The target is a YCII-related domain-containing protein.

Target sequence: MKYLLLGYTSAAAWDAATAEKPSPEALAAFAVYRRFERELLDTGELLSTEGLGHPAVSTTVHRTPDGTTATDGPFAELKEVLASFAVIDVVDRERAVEIASRIVEVLGEPIEIRPVMGEDFTA

Starting minibinder sequence: ELEELRKRFEELFDELTKPTPFYQMRRLIRYLIVQGAKAADEEDEEKKKEILREAISMIEMVLS

A model of the two together, with the target as the first chain:
């Protein structure tokens, strides 16, 4: 069963993000996460993962009465912004929650779990 | 030697970035890119080595 893990961060944290030296605590958390990521790759449960660009570099395209328009920026400006995603293939929803819970525990930022629509369009 | 440190840093950085990491790891990767550029621009060979050794140590900790 395929799920999309959507990683969010606060807009304030991202806007404050710089090329700062990570703390020893942050490095330890990255090490724990990196090992867990490798485990999920080895089991075949993690199919792909990507980090996303800042919402400000987005382009939103939508239809208006006068035609199609493209505007700079995200569809909606929110305090929580989408920062990353992963595609996982797991036995059931409980396993998807377990994986996401462990990532949130280690890295501290929320994950939304969205089922990927099946071939028969159930989910 | 400096050339060995450059090679080691490049190998570890490549290993760290595969697959493309979650956003939190991208903050570490951005810091390492800046440190690599600083080492390249640094004229003092001993300071170059210090920058590269620190970057290598951070990656080795994360990959450990």
């Amino acid at each position: 069963m395929k799920y999309l893990l959507l990683g969010y961060t606060s807009a304030a944290a991202w806007d404050a993000a710089t090329a700062e030296k990570p703390s020893p605590e942050a490095l330890a958390a990255f090490a724990v996460y990196r090992r867990f990521e490798r485990e999920l790759l080895d089991t075949g449960e993690l199919l792909s993962t990507e980090g996303l660009g800042h919402p400000a570099v987005s382009t939103t395209v939508h239809r208006t009465p006068d035609g199609t328009t493209a505007t700079d920026g995200p569809f909606a400006e929110l305090k929580e912004v989408l920062a990353s995603f992963a595609v996982i293939d797991v036995v059931d929803r409980e396993r998807a929650v377990e994986i996401a819970s462990r990532i949130v525990e280690v890295l501290g930022e929320p994950i939304e779990i969205r089922p990927v629509m099946g071939e028969d369009f159930t989910a | 030697e400096l050339e060995e440190l450059r090679k080691r840093f490049e190998e570890l950085f490549d290993e760290l970035t595969k697959p493309t990491p979650f956003y939190q790891m991208r903050r570490l990767i951005r810091y390492l890119i800046v440190q690599g550029a600083k080492a390249a621009d640094e004229e003092d060979e001993e300071k170059k080595k210090e920058i590269l050794r620190e970057a290598i140590s951070m990656i080795e900790m994360v990959l450990s």

All structures and outcomes here are computed predictions, and none has been tested by experiment.

The first variant made two changes to the binder, Y23S in helix 2 and L63M in helix 3, and was predicted to bind more weakly than the start. Y23 had rested against the target's T9, W14 and A83. Serine kept T9 and added a hydrogen bond to the target's E109, but gave up the rest, while position 63 lost its backbone hydrogen bond to the target's R38. Either loss could have mattered.

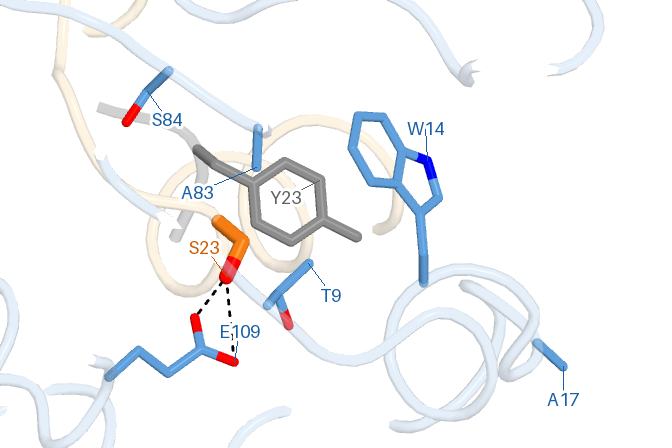
Y23S near target T9, W14, A83 and E109, with the old side chain in gray, the new one in orange and target residues in blue. These views use one predicted model apiece and draw its polar contacts as dashes; the description keeps to bonds found in a majority of the models.

F22W, in the loop before helix 2, gave a better predicted binder than the start and became the current lead. Phenylalanine had lain against the target's Y33, S84, A86 and I103. Tryptophan kept Y33 and S84, reached G7, F85 and I111, and hydrogen-bonded to Y33 and T49. Its larger ring probably filled this pocket more fully, and it carries an NH that phenylalanine lacks. Nearby, the backbone of binder T20 gained hydrogen bonds to the target's E50 and G51.

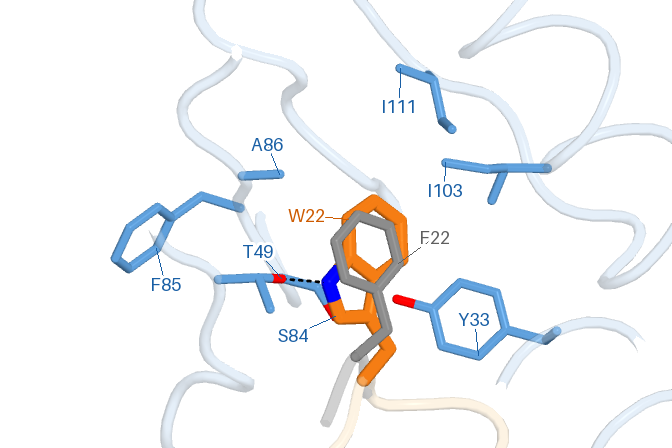
F22W among target Y33, T49, S84, F85 and I111.

Next came R27W in helix 2 with V62W in helix 3, and predicted binding was far weaker. R27 had only grazed the target loop around T18, and V62 had sat against the target's F30. The variant could not be placed reliably on the target, so crowding by the bulky rings is only a guess.

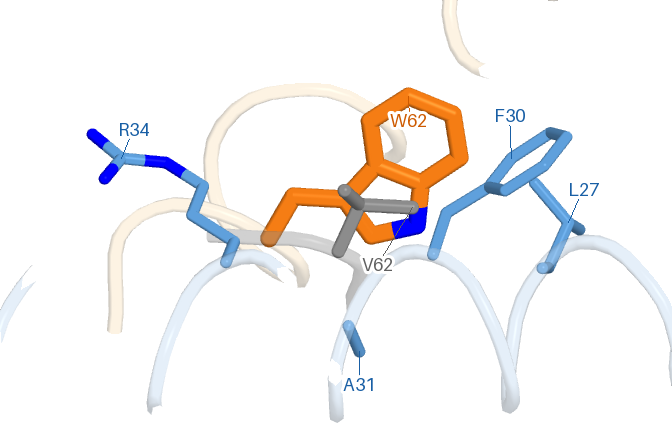
V62W beside target L27, F30, A31 and R34.

R27D alone left predicted binding essentially unchanged and was not kept. Like arginine, aspartate only brushed the target's A17, T18 and E20, which may be why reversing the charge mattered so little here.

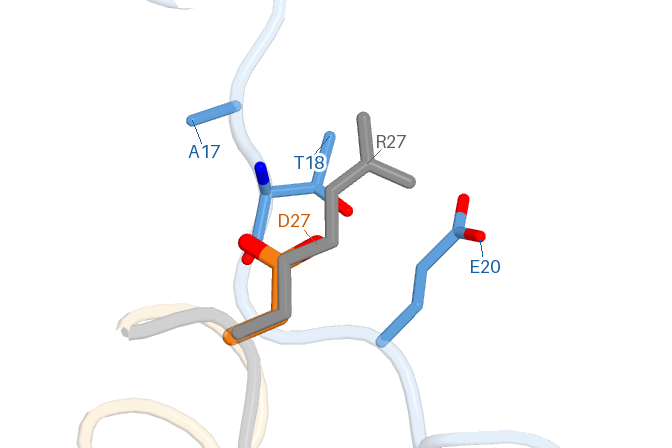
R27D near target A17, T18 and E20.

A variant combining R26Y in helix 2 with M61Q in helix 3 was predicted to bind more tightly, and both changes joined the current lead. Tyrosine preserved arginine's hydrogen bond to the backbone of target L52 and also settled against G51. Glycine has no side chain, so it leaves backbone exposed for a flat ring to cover. Q61 largely gave up methionine's contact with the target's L27. The contacts make Y26 the likelier source of the gain, but the changes were not tested separately.

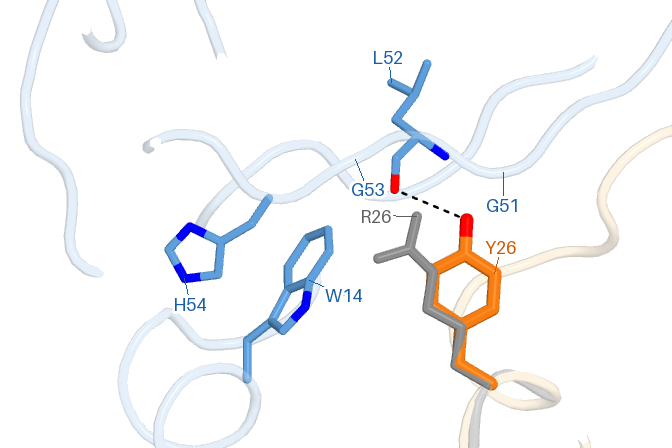
R26Y beside target W14, G51 and L52.

Pairing W22Y in the loop with V62K in helix 3 produced a far poorer predicted binder, with no dependable bound arrangement. W22 had filled the pocket around the target's Y33 and F85, and V62 had touched the target's F30. Shrinking the pocket residue and putting a charge beside a hydrophobic ring could both have been costly.

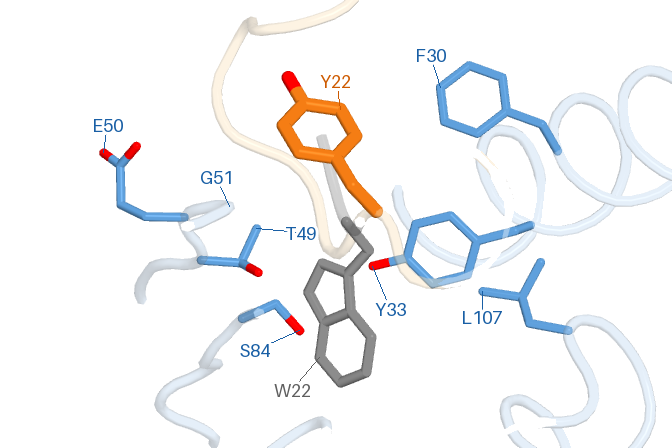
W22Y with target F30, Y33, T49, S84 and L107.

With R30Y in helix 2 and Q61E in helix 3, the binder was predicted to bind much more weakly. Tyrosine touched the target's A19 as arginine had, and glutamate, like glutamine, only skimmed the target's L27, A28 and A31. The contacts do not explain the drop.

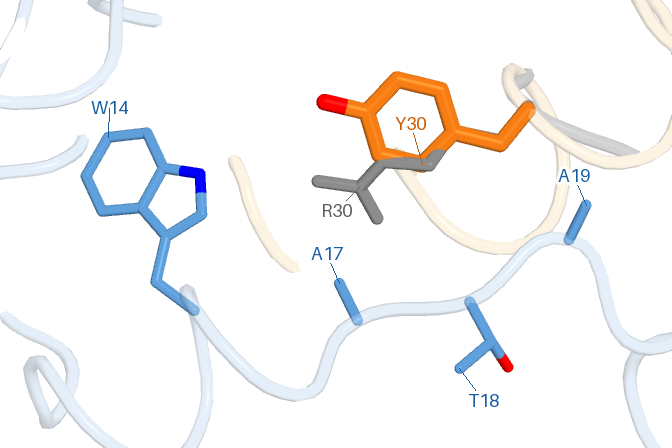
R30Y near target W14, A17, T18 and A19.

T20G in the loop and K47E in helix 3 together weakened predicted binding. T20 had lain along a target strand, its backbone hydrogen-bonded to E50 and G51, whereas glycine made only glancing contact. Glycine has the backbone groups to make those bonds, so its flexibility may have loosened the loop. Position 47 had no lasting target contact before or after, though an indirect effect remains possible.

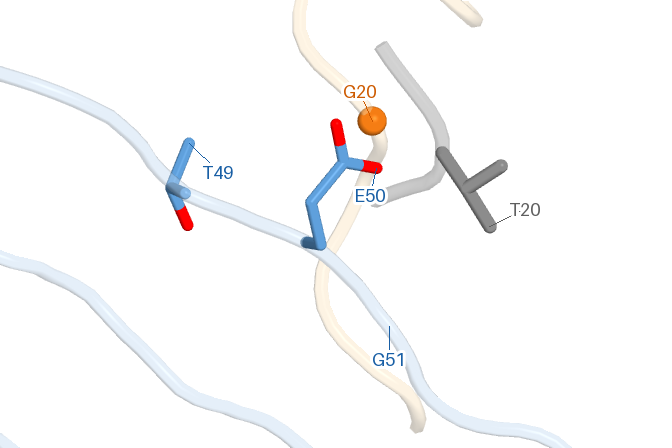
T20G alongside target T49, E50 and G51.

The variant carrying W22H in the loop and R27S in helix 2 was a poorer predicted binder. Histidine met only the target's Y33 and L107, losing the rest of the pocket and tryptophan's hydrogen bonds to T49 and the F85 backbone. Serine, like arginine, hardly reached the target. That suggests the smaller, more polar ring at 22 was the main cost.

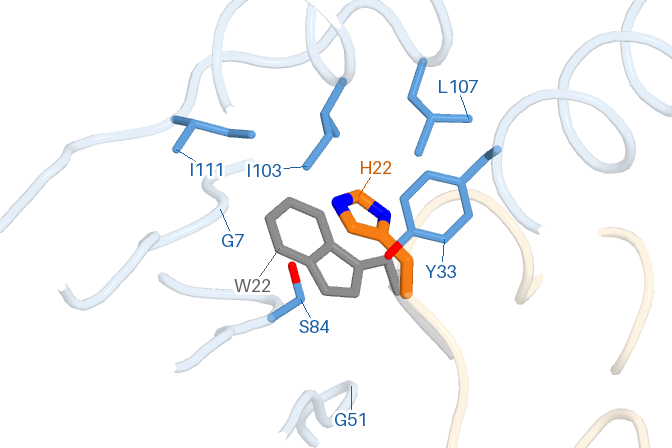
W22H among target G7, Y33, S84, I103, L107 and I111.

Y23L in helix 2 was tried with V62F in helix 3, and the pair was predicted to bind far more weakly. Y23 had covered the target's T9, W14 and A83, and V62 had met its F30. No trustworthy complex emerged, so the missing ring at 23, the added bulk at 62 or both could be responsible.

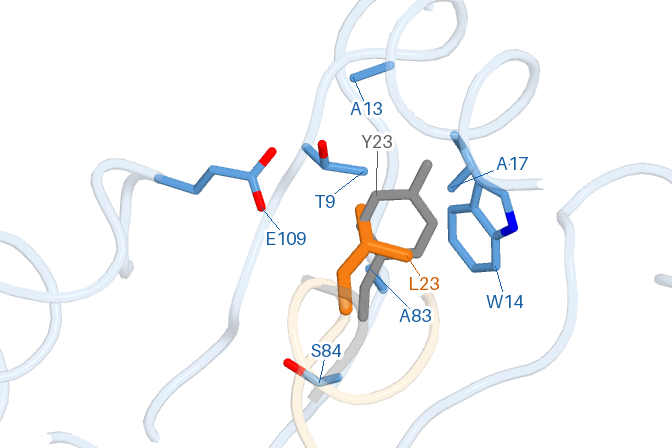
Y23L near target T9, W14, A83 and S84.

R27D returned alongside its helix 2 neighbor L28F, giving a better predicted binder that became the current lead. Where arginine had scarcely touched the target, aspartate now hydrogen-bonded to both the side chain and backbone of T18, a natural role for a short carboxylate. F28 met the same target residues as leucine, P22, L27 and F30, but offered that hydrophobic patch a broader face. Binder Y23 also gained hydrogen bonds to the backbone of target A13 and W14. R27D had been neutral on an earlier lead, so the gain may have come from F28 or from D27 working with its new neighbors.

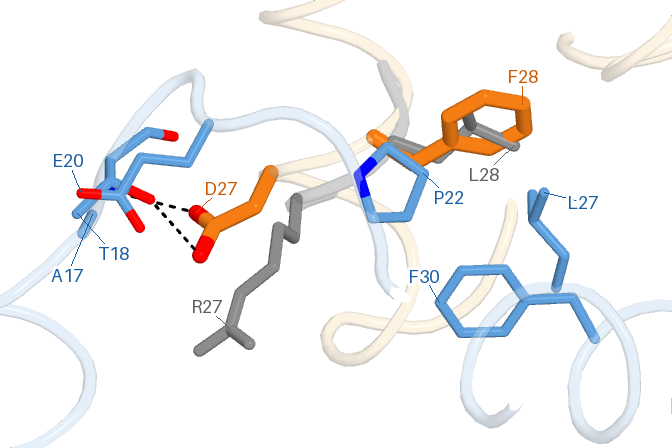
L28F and R27D with target T18, P22, L27 and F30.

Combining W22Y in the loop with D27Y in helix 2 made predicted binding much weaker. The binder shifted on the target, and Y22 lay against target G51 instead of filling tryptophan's pocket. Y27 touched the target's A17 but lost aspartate's hydrogen bonds to T18. Both variants containing W22Y fared badly, which suggests that tyrosine cannot replace tryptophan here, although each carried a second change.

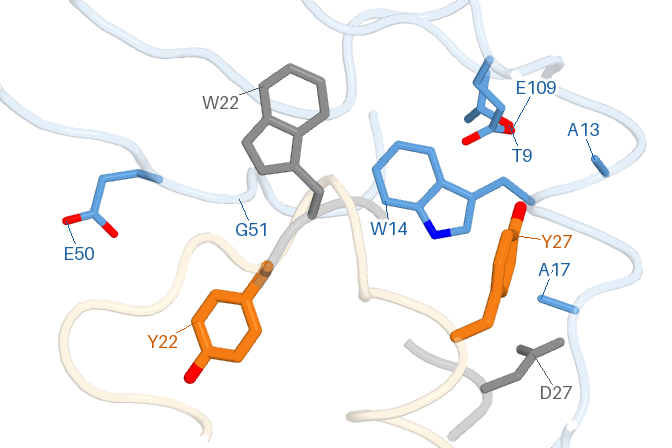
W22Y and D27Y with target W14, A17, E50 and G51.

S64T, at the binder's C-terminus, made no appreciable difference to predicted binding and was not carried forward. Serine had been just within reach of the target's R35 and R38, and threonine formed a backbone hydrogen bond to R35. Chain ends tend to be mobile, so a bond there may be worth little.

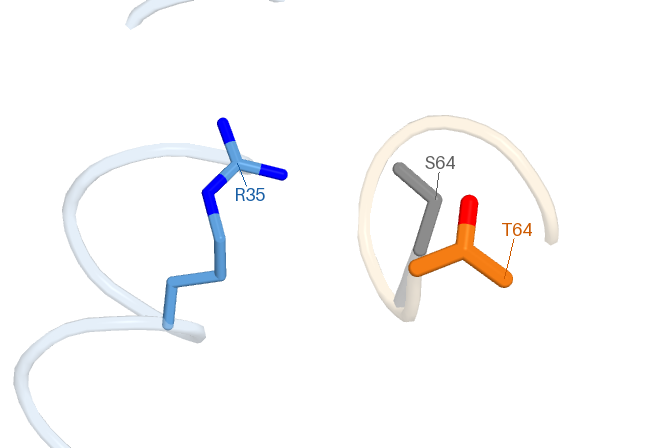
S64T beside target R35.

R30T in helix 2 was predicted to bind more weakly than the current lead. Threonine still touched the target's A19 but lost arginine's hydrogen bond to the T18 backbone, probably because it is too short to reach. Binder D27 also lost its bond to the side chain of target T18, hinting that R30 and D27 held this loop together.

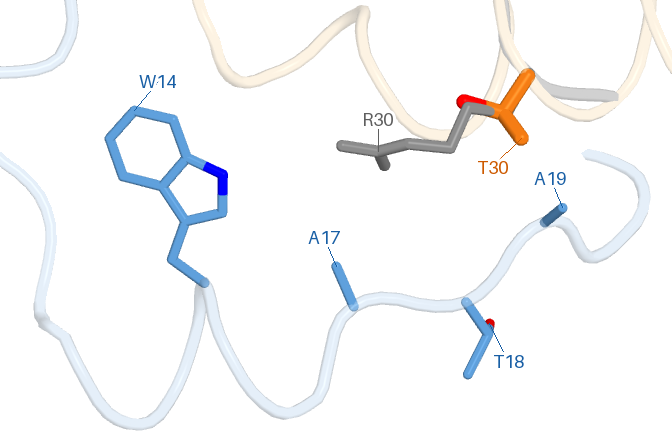
R30T near target A17, T18 and A19.

Two helix 2 changes, Y23W and D27Y, gave a far poorer predicted binder. Tryptophan still covered the target's T9, W14 and A83 and added a hydrogen bond to E109, but lacked tyrosine's bonds to the A13 and W14 backbone. Y27 left the target's T18 for P22 and F30. Binder T20, W22 and Y26 each lost a hydrogen bond too, so despite some new contacts, the larger rings may have disturbed the wider fit.

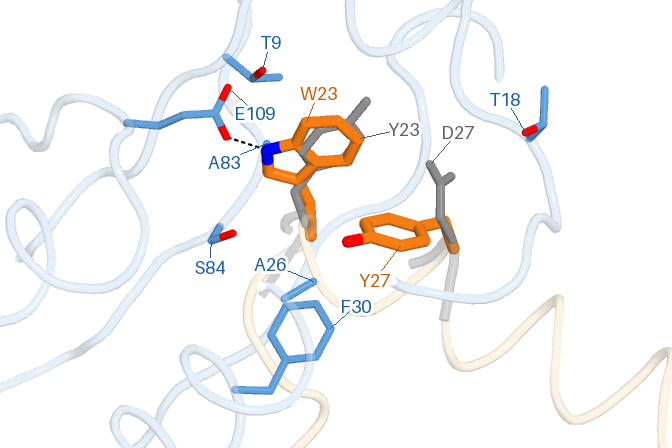
Y23W and D27Y with target T9, T18, F30, A83 and E109.

L16F in helix 1 and F28Y in helix 2 led to weaker predicted binding. F16 leaned on the target's R34 but lost the backbone hydrogen bond that L16 had made to it. Y28 kept phenylalanine's contacts with the target's P22, L27 and F30. The cost may lie in the lost bond or in bringing a hydroxyl to a hydrophobic patch.

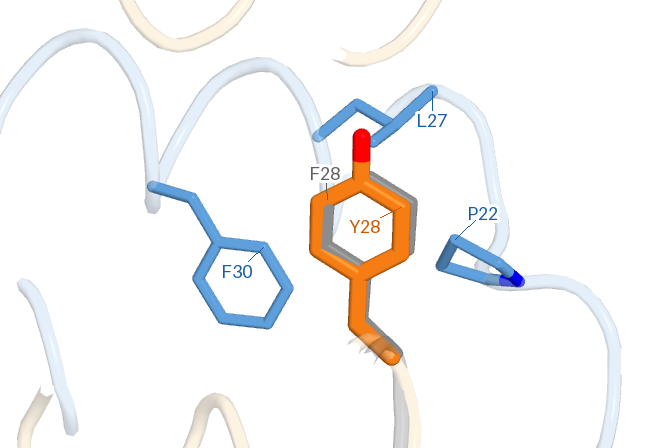
F28Y against target P22, L27 and F30.

Y23D with Y31Q, both in helix 2, was predicted to bind far more weakly. Y23 had nestled against the target's T9, W14 and A83, and Y31 had lain along the target loop from A19 to P22. The variant had no reliable position on the target, plausibly because smaller polar side chains could not replace those aromatic surfaces.

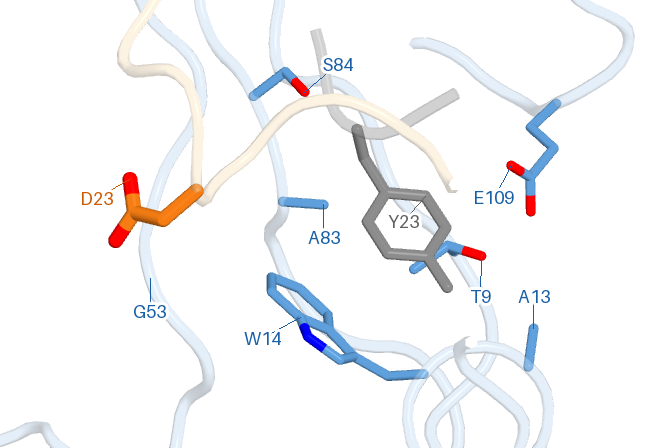
Y23D, laid onto the earlier design's pose, near target T9, A13, W14 and A83.

Trimming two side chains, with W22A in the loop and Q24A in helix 2, yielded a poorer predicted binder. A22 left tryptophan's pocket essentially empty, only brushing the target's L107. A24 kept glutamine's contact with L107 but lost its hydrogen bond to the target's E109. The vacant pocket seems the likelier cause, although the drop was smaller than in either variant containing W22Y, so size at 22 cannot explain everything.

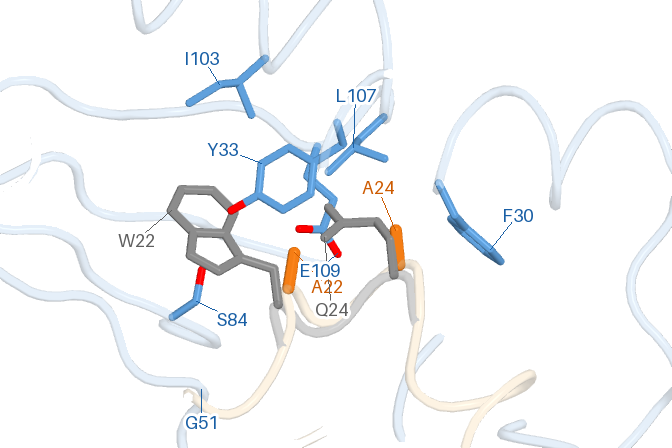
W22A and Q24A with target Y33, S84, I103, L107 and E109.

The best design overall carried F22W, R26Y, R27D, L28F and M61Q, and was predicted to bind far more tightly than the start.

Final sequence: ELEELRKRFEELFDELTKPTPWYQMYDFIRYLIVQGAKAADEEDEEKKKEILREAISMIEQVLS

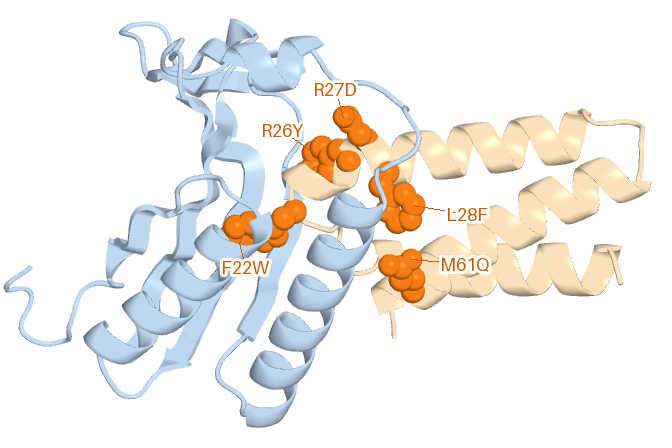
The whole final complex, with the target in pale blue, the binder in pale orange and side chains that differ from the start as orange spheres.

For this target, the predictions favor an interface carried by the binder's helix 2 and the loop before it. The clearest preference is tryptophan at 22, which filled the pocket lined by the target's Y33, F85, I103 and I111 while forming hydrogen bonds. They also favor tyrosine at 23, combining a ring against the target's W14 with bonds to the nearby backbone. Every variant that replaced W22 or Y23 was a poorer predicted binder, though each included another change.

Around that core, the favored design has threonine at 20 and tyrosine at 26 along the target's E50 to L52 strand. Aspartate at 27 and a long hydrogen-bond donor, arginine, at 30 hold the target's T18, while tyrosine at 31 covers the adjoining loop. The hydrophobic patch of target P22, L27 and F30 appears to suit nonpolar partners, with phenylalanine at 28 and a compact valine at 62.

The predictions argue against shortening binder R30 and, on the less certain evidence of paired changes, against glycine at 20, large aromatics at 27, and bulky or charged residues at 62. An extra hydrogen bond at the binder's tail brought no predicted benefit. The variants that improved all placed a new or larger aromatic ring on target surface that the binder already reached.